# Designing a minibinder for a Shewanella DUF302 protein

A leucine on one helix of the target, a DUF302 domain-containing protein from Shewanella, offers a nonpolar foothold in a site that is also rich in charged side chains. A 71-residue minibinder meets this leucine with its second and third helices. All structures and binding effects described here are computed predictions, not laboratory measurements.

Target sequence: MHKFNFGCSVELLTNNIAQVTIEPGVEVTLEMLGEFDEYMSQIFNHDYALLVNKRHSYSYSFEAQLCMASQENLRATAVVFYDDNEAHLPPEFSQRRKVDELNIRLFSGINDGNKTAVNWLEEQLSTEKQLELT

Starting binder: SVLSLPYKERVRRAKEELREAVEEYVRENPEVDLEEALTEYIPEFSKRFGVPDKVTRRMIVEEFVKVLAEQ

In silico complex, binder last:
């Protein structure tokens, strides 16, 4: 497990999937995204995926919302939520990032969503390999 | 001919040209509308340098934040 000073923790679930947890009340800034993405580049030299655990309430600055999830080799992001109010991405975020075709999917942590999310991430990473073969 | 360069070199050159474009944009538009700037610059720089839109987006946001902090 790796812990950033700004209150983000990363745990490797597999060789190509990382789980991310952020402490309550953190506002993720553009600088914090930079630290996070640099670490991802150090531990992954291939395609990878993220499982974002939303067990705690946190937010993103405007600039961070505009460019988060922008790493070239990030193939999929699973968001595991525990509050019905967080069952959907914020409408403004979805509208701003629509053209980027981000591969993000939400899962309920109350109904074994962590296992389902990991299975989905593994499928996303495998599908990319099949396209490269054709 | 820039498209024949290695990816990392294309990104480096894109960032250099973005810095100049962003400085000019801020000089001409002191009240920056970042979403409008992204709409204008993403297709231009992504196409010219062969860089995915989401990577170009990150570079643009970073350059604007740097330039605005220096103003």
């Amino acid at each position: 497990m790796h812990k950033f000073n700004f209150g983000c923790s990363v745990e490797l679930l597999t060789n190509n999937i990382a789980q991310v947890t952020i402490e309550p009340g953190v506002e993720v800034t553009l600088e914090m995204l930079g630290e996070f993405d640099e670490y991802m580049s150090q531990i992954f030299n291939h395609d990878y995926a993220l499982l974002v655990n939303k067990r705690h309430s946190y937010s993103y600055s405007f600039e961070a919302q505009l460019c988060m999830a922008s790493q070239e080799n990030l193939r999929a992001t699973a968001v595991v939520f525990y509050d019905d109010n967080e069952a959907h991405l914020p409408p403004e975020f979805s509208q701003r990032r629509k053209v980027d075709e981000l591969n993000i999917r939400l899962f309920s942590g109350i109904n074994d969503g962590n296992k389902t999310a990991v299975n989905w991430l593994e499928e996303q990473l495998s599908t990319e390999k099949q396209l490269e073969l054709t | 001919s820039v498209l024949s360069l290695p990816y990392k070199e294309r990104v480096r050159r894109a960032k250099e040209e973005l810095r100049e474009a962003v400085e000019e944009y801020v000089r001409e538009n002191p009240e920056v509308d970042l979403e409008e700037a992204l709409t204008e610059y993403i297709p231009e720089f992504s196409k010219r340098f062969g860089v995915p839109d989401k990577v170009t987006r990150r570079m643009i946001v970073e350059e604007f934040v740097k330039v605005l902090a220096e103003q």

The leucine is target L66, initially contacted by binder L34, E35 and L38 on helix 2 and R57 on helix 3. Binder R57 and R58 form salt bridges with target D100 and D37, respectively, while binder Y7 and K54 reach the target loop from S70 to E72. All changes are in the binder, and each mutant is built from and compared with the best design so far.

## The nonpolar patch and its neighbors

Probably, Y7K with E35L leaves the binder binding the target more tightly, according to the prediction. On helix 1, K7 replaces tyrosine's hydrogen bond and packing against target E72 with a salt bridge. On helix 2, L35 gives up a salt bridge to target R96 but still rests against F62, L66 and R96. Leucine plausibly suits this largely nonpolar patch better than glutamate, although the effects cannot be separated. Both changes carry forward.

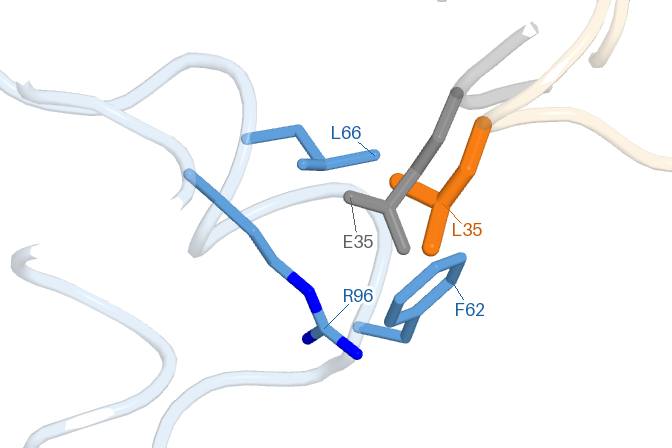
E35L beside target F62, L66 and R96, with the old side chain gray, the new one orange and target residues blue. Dashes in these pictures mark polar contacts in a single prediction; the text follows the consensus of the predictions, so the two can differ.

The R57H/V61I mutant is one to drop, as it is predicted to bind far worse. Beforehand, R57 pairs with target D100 and hydrogen-bonds to the R96 backbone, while V61, a turn further along helix 3, touches target E63, L66 and C67. The mutant has no reliable placement on the target, so its contacts cannot explain the loss.

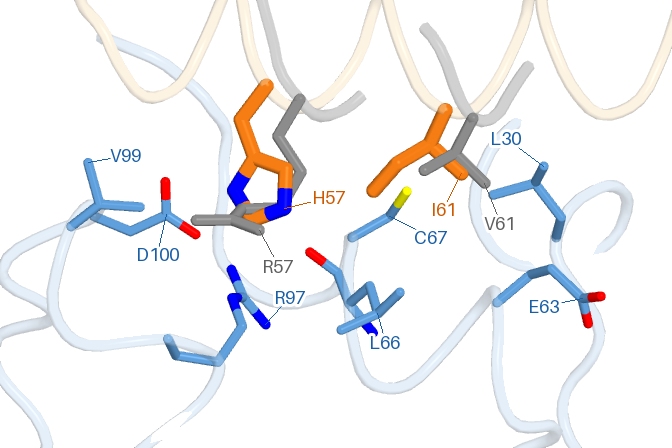
R57H and V61I among target residues including E63, L66, C67, R97 and D100.

## The target's S70–E72 loop and the start of helix 3

So here's the deal with L35N/K54R: it is expected to bind much worse. N35 almost loses touch with target F62, L66 and R96. R54, early in helix 3, adds hydrogen bonds to the target loop and packing against L102. A small polar residue on the nonpolar patch may outweigh these additions, but the arginine could also be costly.

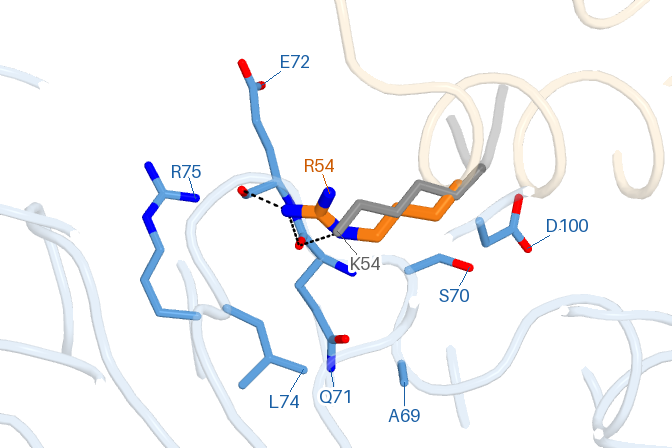
K54R near target S70, Q71, E72 and D100.

With D53P applied, predicted binding is enhanced. At the start of helix 3, D53 only grazes target V99 and D100, whereas P53 settles against V99. Nearby, binder K54 gains a backbone hydrogen bond to target D100, and binder R57 gains a bond to the target L66 backbone. Proline often fits a helix's first turn, and removing an acid near D100 may help too. P53 carries forward.

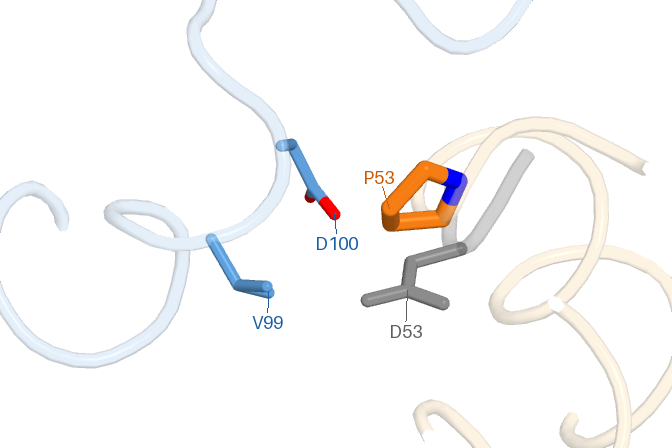
D53P next to target V99 and D100.

Mutant K54S/V61Y gives a large predicted affinity loss. K54 hydrogen-bonds to the backbone of target Q71 and L74, and the shorter serine loses these bonds, keeping a backbone bond to S70. Y61 trades contact with target E63 for L30. Lost reach into the loop is a plausible cause, though tyrosine's bulk may contribute.

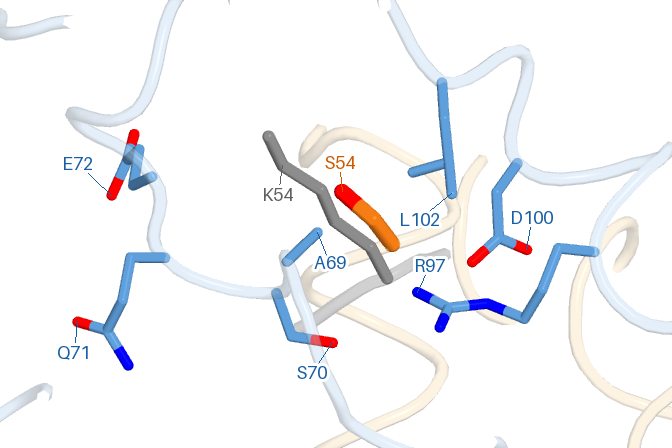
K54S with target S70, Q71, E72 and D100.

## Helices 2 and 3 around target L66

Against the best design so far, L35M/R58S is computed to bind more weakly. M35 touches the same target residues as leucine. On helix 3, S58 finds a hydrogen bond to target S70 but gives up arginine's salt bridge to D37 and packing against L30 and C67. That suggests position 58 as the cause, without isolating it.

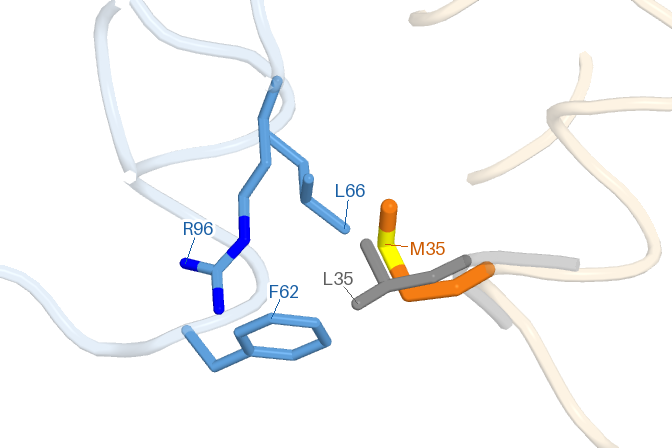
L35M at target F62, L66 and R96.

L35R with R57M probably leaves the binder binding far less tightly, by prediction. R35 brings a positive charge near target R96 and no longer lies against L66. M57 keeps contact with target L66 but loses the D100 salt bridge and the hydrogen bonds to the target backbone. Both repulsion and lost polar contacts may matter.

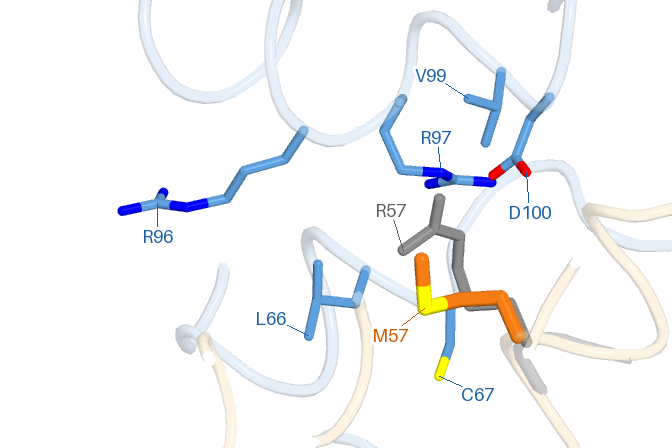
R57M among target L66, R96, R97 and D100.

The L34F/K54Q mutant is dropped, with worse predicted binding. F34 on helix 2 adds contact with target F62, while Q54 bonds to target Q71 in place of lysine's wider network. The binder shifts, pulling its L35 off target F62 and L66 and breaking the salt bridge between its K7 and target E72. Either change could drive that movement.

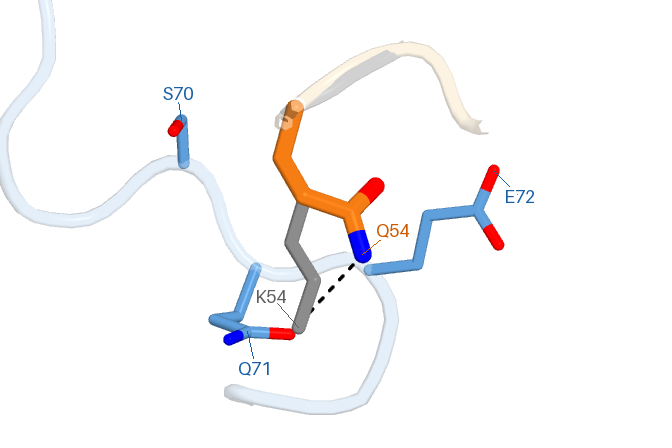
K54Q by target S70, Q71 and E72, with the old binder superimposed on the new pose.

Here's the deal with R57Q/R58M: modelled binding is far worse. These neighboring arginines supply the salt bridges to target D100 and D37, and both replacements are neutral. No trustworthy bound arrangement emerges, so the role of charge is an inference from the old contacts alone.

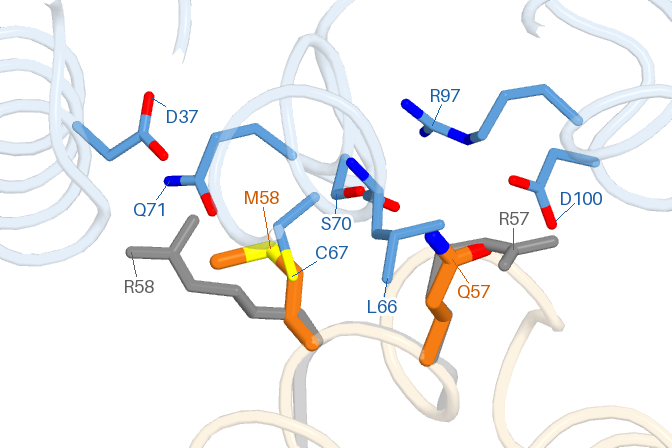
R57Q and R58M near target D37, L66, C67 and D100, with the mutant overlaid on the earlier design's pose.

With L38V and R57V applied, binding is expected to be sharply reduced. On helix 2, V38 only brushes target L66, which leucine reaches well. V57 touches target R96 but cannot reproduce arginine's salt bridge or side-chain hydrogen bonds. Binder positions 35 and 57 also lose target L66, suggesting that the shorter side chains leave it poorly covered.

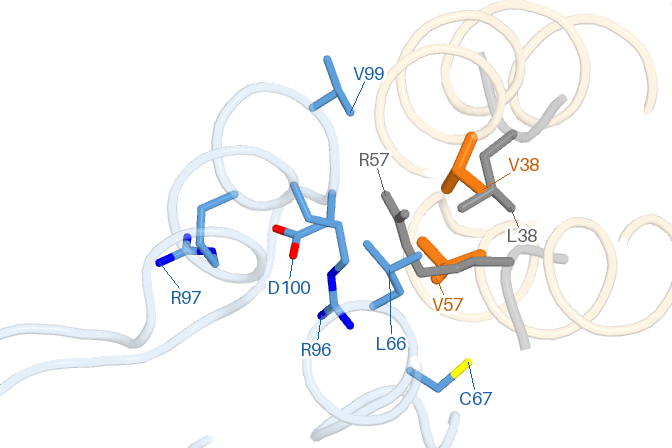
L38V and R57V around target L66, R96, R97 and D100.

Mutant R57A/E62D gives a steep loss of predicted affinity. A57 makes no lasting contact with the target, and the binder sits differently. Further along helix 3, binder E62 only skims target L30, whereas D62 ends up near the like-charged target E63. Losing the arginine may free the binder to move, and repulsion could add to the cost.

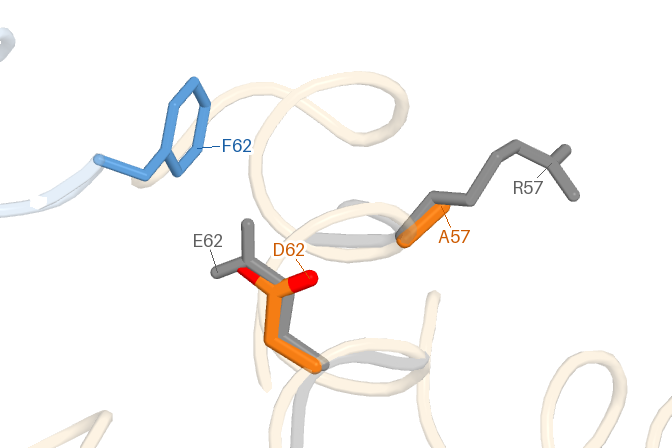
R57A and E62D with target F62, the old binder superimposed on the new pose.

Compared with the best design so far, R57W/E62M is predicted to be much weaker. Tryptophan has bulk but lacks the charge to pair with target D100, while binder E62 has little contact to lose. This points tentatively to position 57, but the mutant's placement is too uncertain to show new contacts.

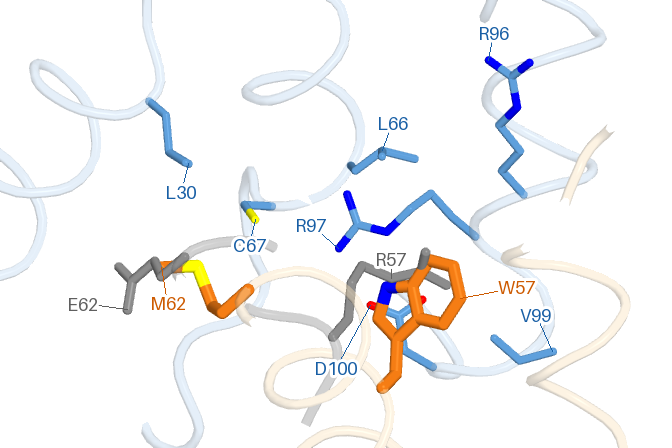
R57W and E62M among target L30, L66, R97 and D100.

## The charged edges at target E72 and R96

K7L with L35E probably leaves the binder binding less tightly in the model. L7 touches target E72 without the salt bridge. E35 regains its original salt bridge to target R96 but loses leucine's packing against L66 and R96. This fits the idea that nonpolar contact at position 35 is worth more than a charge pair, though K7L may share the cost.

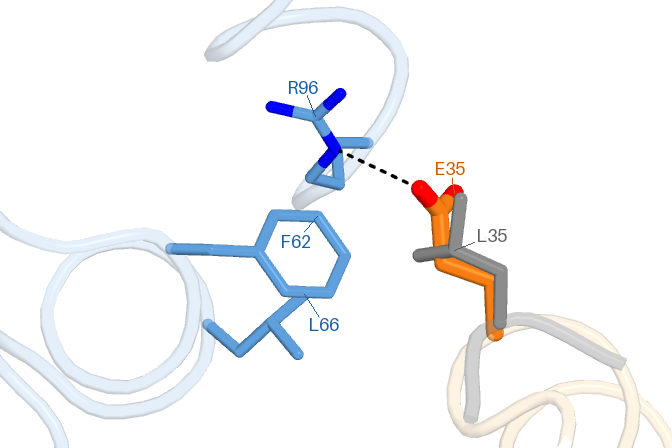
L35E facing target F62, L66 and R96.

The K7Q mutant shows no real gain or loss in predicted binding. Glutamine swaps the salt bridge to target E72 for a hydrogen bond, so a charge at position 7 seems dispensable. Indirectly, this points to position 35 in the mutants that change both. The best design so far keeps K7.

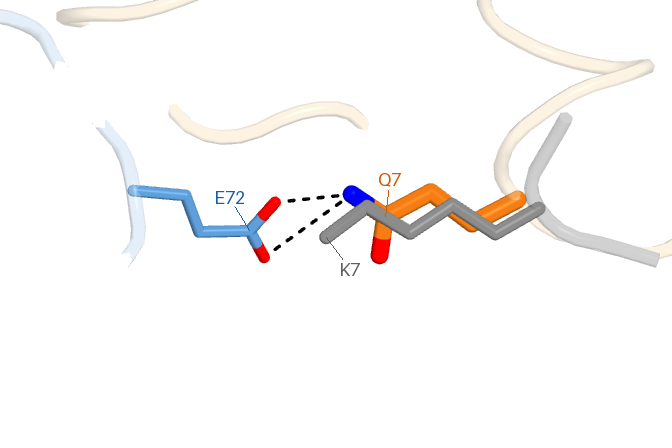
K7Q beside target E72.

The deal with L35R/P52N is that it is predicted to bind far worse. R35 again sits near the positive target R96 and loses L66. In the binder loop before helix 3, P52 rests against target E72, whereas N52 has no consistent partner. Binder P53 and K54 also lose contacts, so the damage may come from both regions.

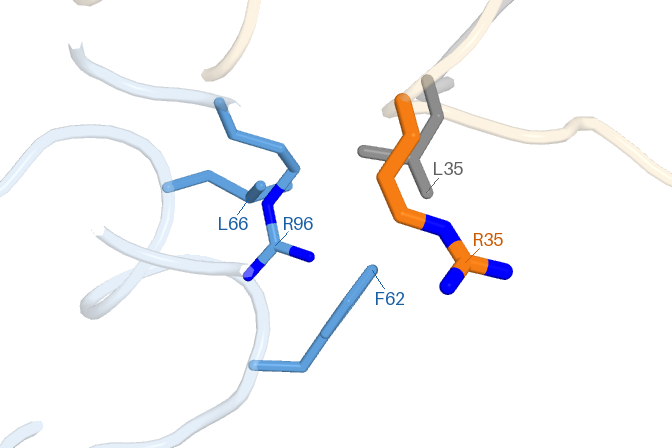
L35R alongside target F62, L66 and R96.

With V55H and R57Y applied, computed binding is greatly reduced. H55 on helix 3 adds a hydrogen bond to target E72, and Y57 spreads across target L66, S70, R97, V99 and D100. Yet the D100 salt bridge disappears, and binder L35 comes away from target F62, L66 and R96. Broader contact apparently cannot make up for these losses.

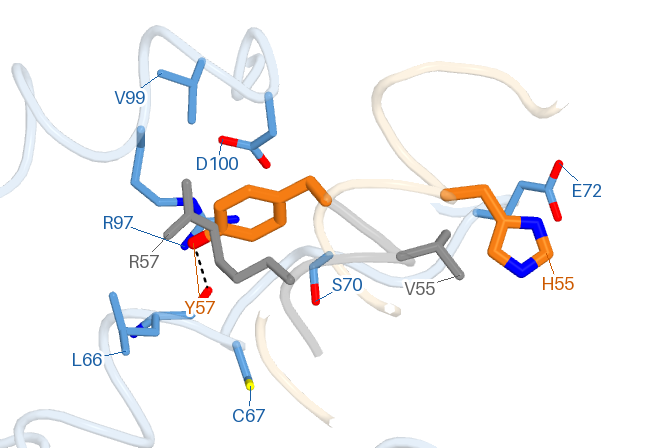
V55H and R57Y among target L66, S70, E72, R97 and D100.

Mutant V11K/I42L gives a predicted affinity gain. Neither original residue has a stable contact with the target. K11 on helix 1 now forms a salt bridge with target E72, while L42 on helix 2 just brushes target V99. The new charge pair is the more visible explanation, but neither change is tested alone. Both are kept.

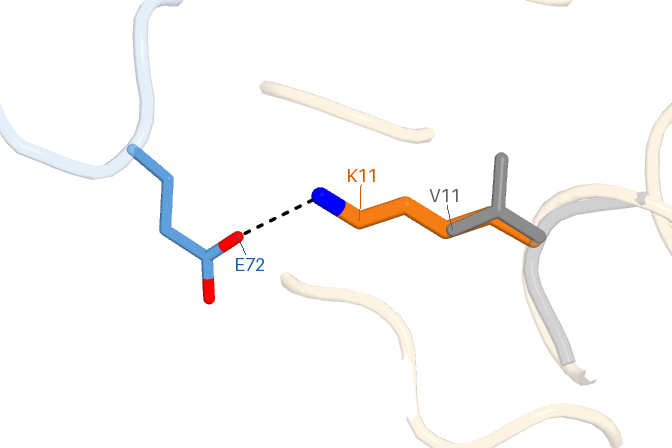
V11K next to target E72.

## The whole interface

The best design overall carries Y7K, V11K, E35L, I42L and D53P. It is predicted to bind far better than the starting binder, and its interface is modelled with confidence.

Final binder: SVLSLPKKERKRRAKEELREAVEEYVRENPEVDLLEALTEYLPEFSKRFGVPPKVTRRMIVEEFVKVLAEQ

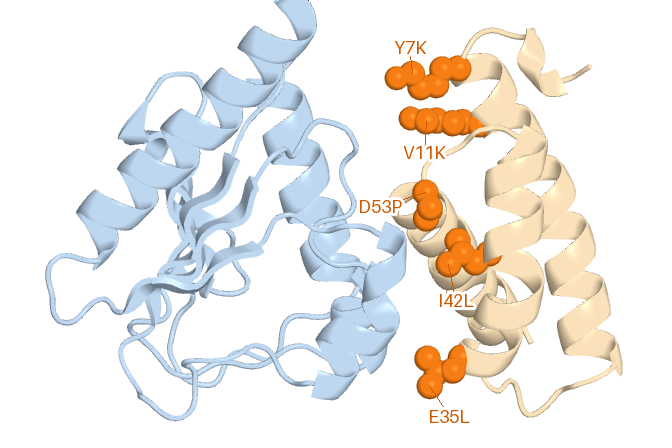
The final complex, with the target pale blue, the binder pale orange and side chains that differ from the start as orange spheres.

On helix 2, the predictions favor nonpolar side chains: leucines at binder positions 34, 35 and 38 cover target L66, with L34 and L35 also reaching F62. Mutants that replace L35 with a polar or charged residue all fare worse, although each carries another change.

On helix 3, they favor long, positive side chains: binder K54 for the backbone of the target loop, R57 for target D100 and R58 for target D37. Every mutant lacking R57 is predicted to bind far worse, whether the replacement is small, polar, aliphatic or aromatic. The evidence for these three positions is consistent but comes entirely from paired changes. Proline at 53, against target V99, is the one improvement shown in isolation. Binder V61 and V65 extend the nonpolar contact to target C67 and L30.

On helix 1, they favor polar partners for target E72, with lysine or glutamine at 7 and probably lysine at 11, which arrives together with L42. They argue against neutralizing the basic contacts of helix 3, placing like charges beside target R96 or E63, and gaining new contacts at the price of pulling binder L35 off its patch.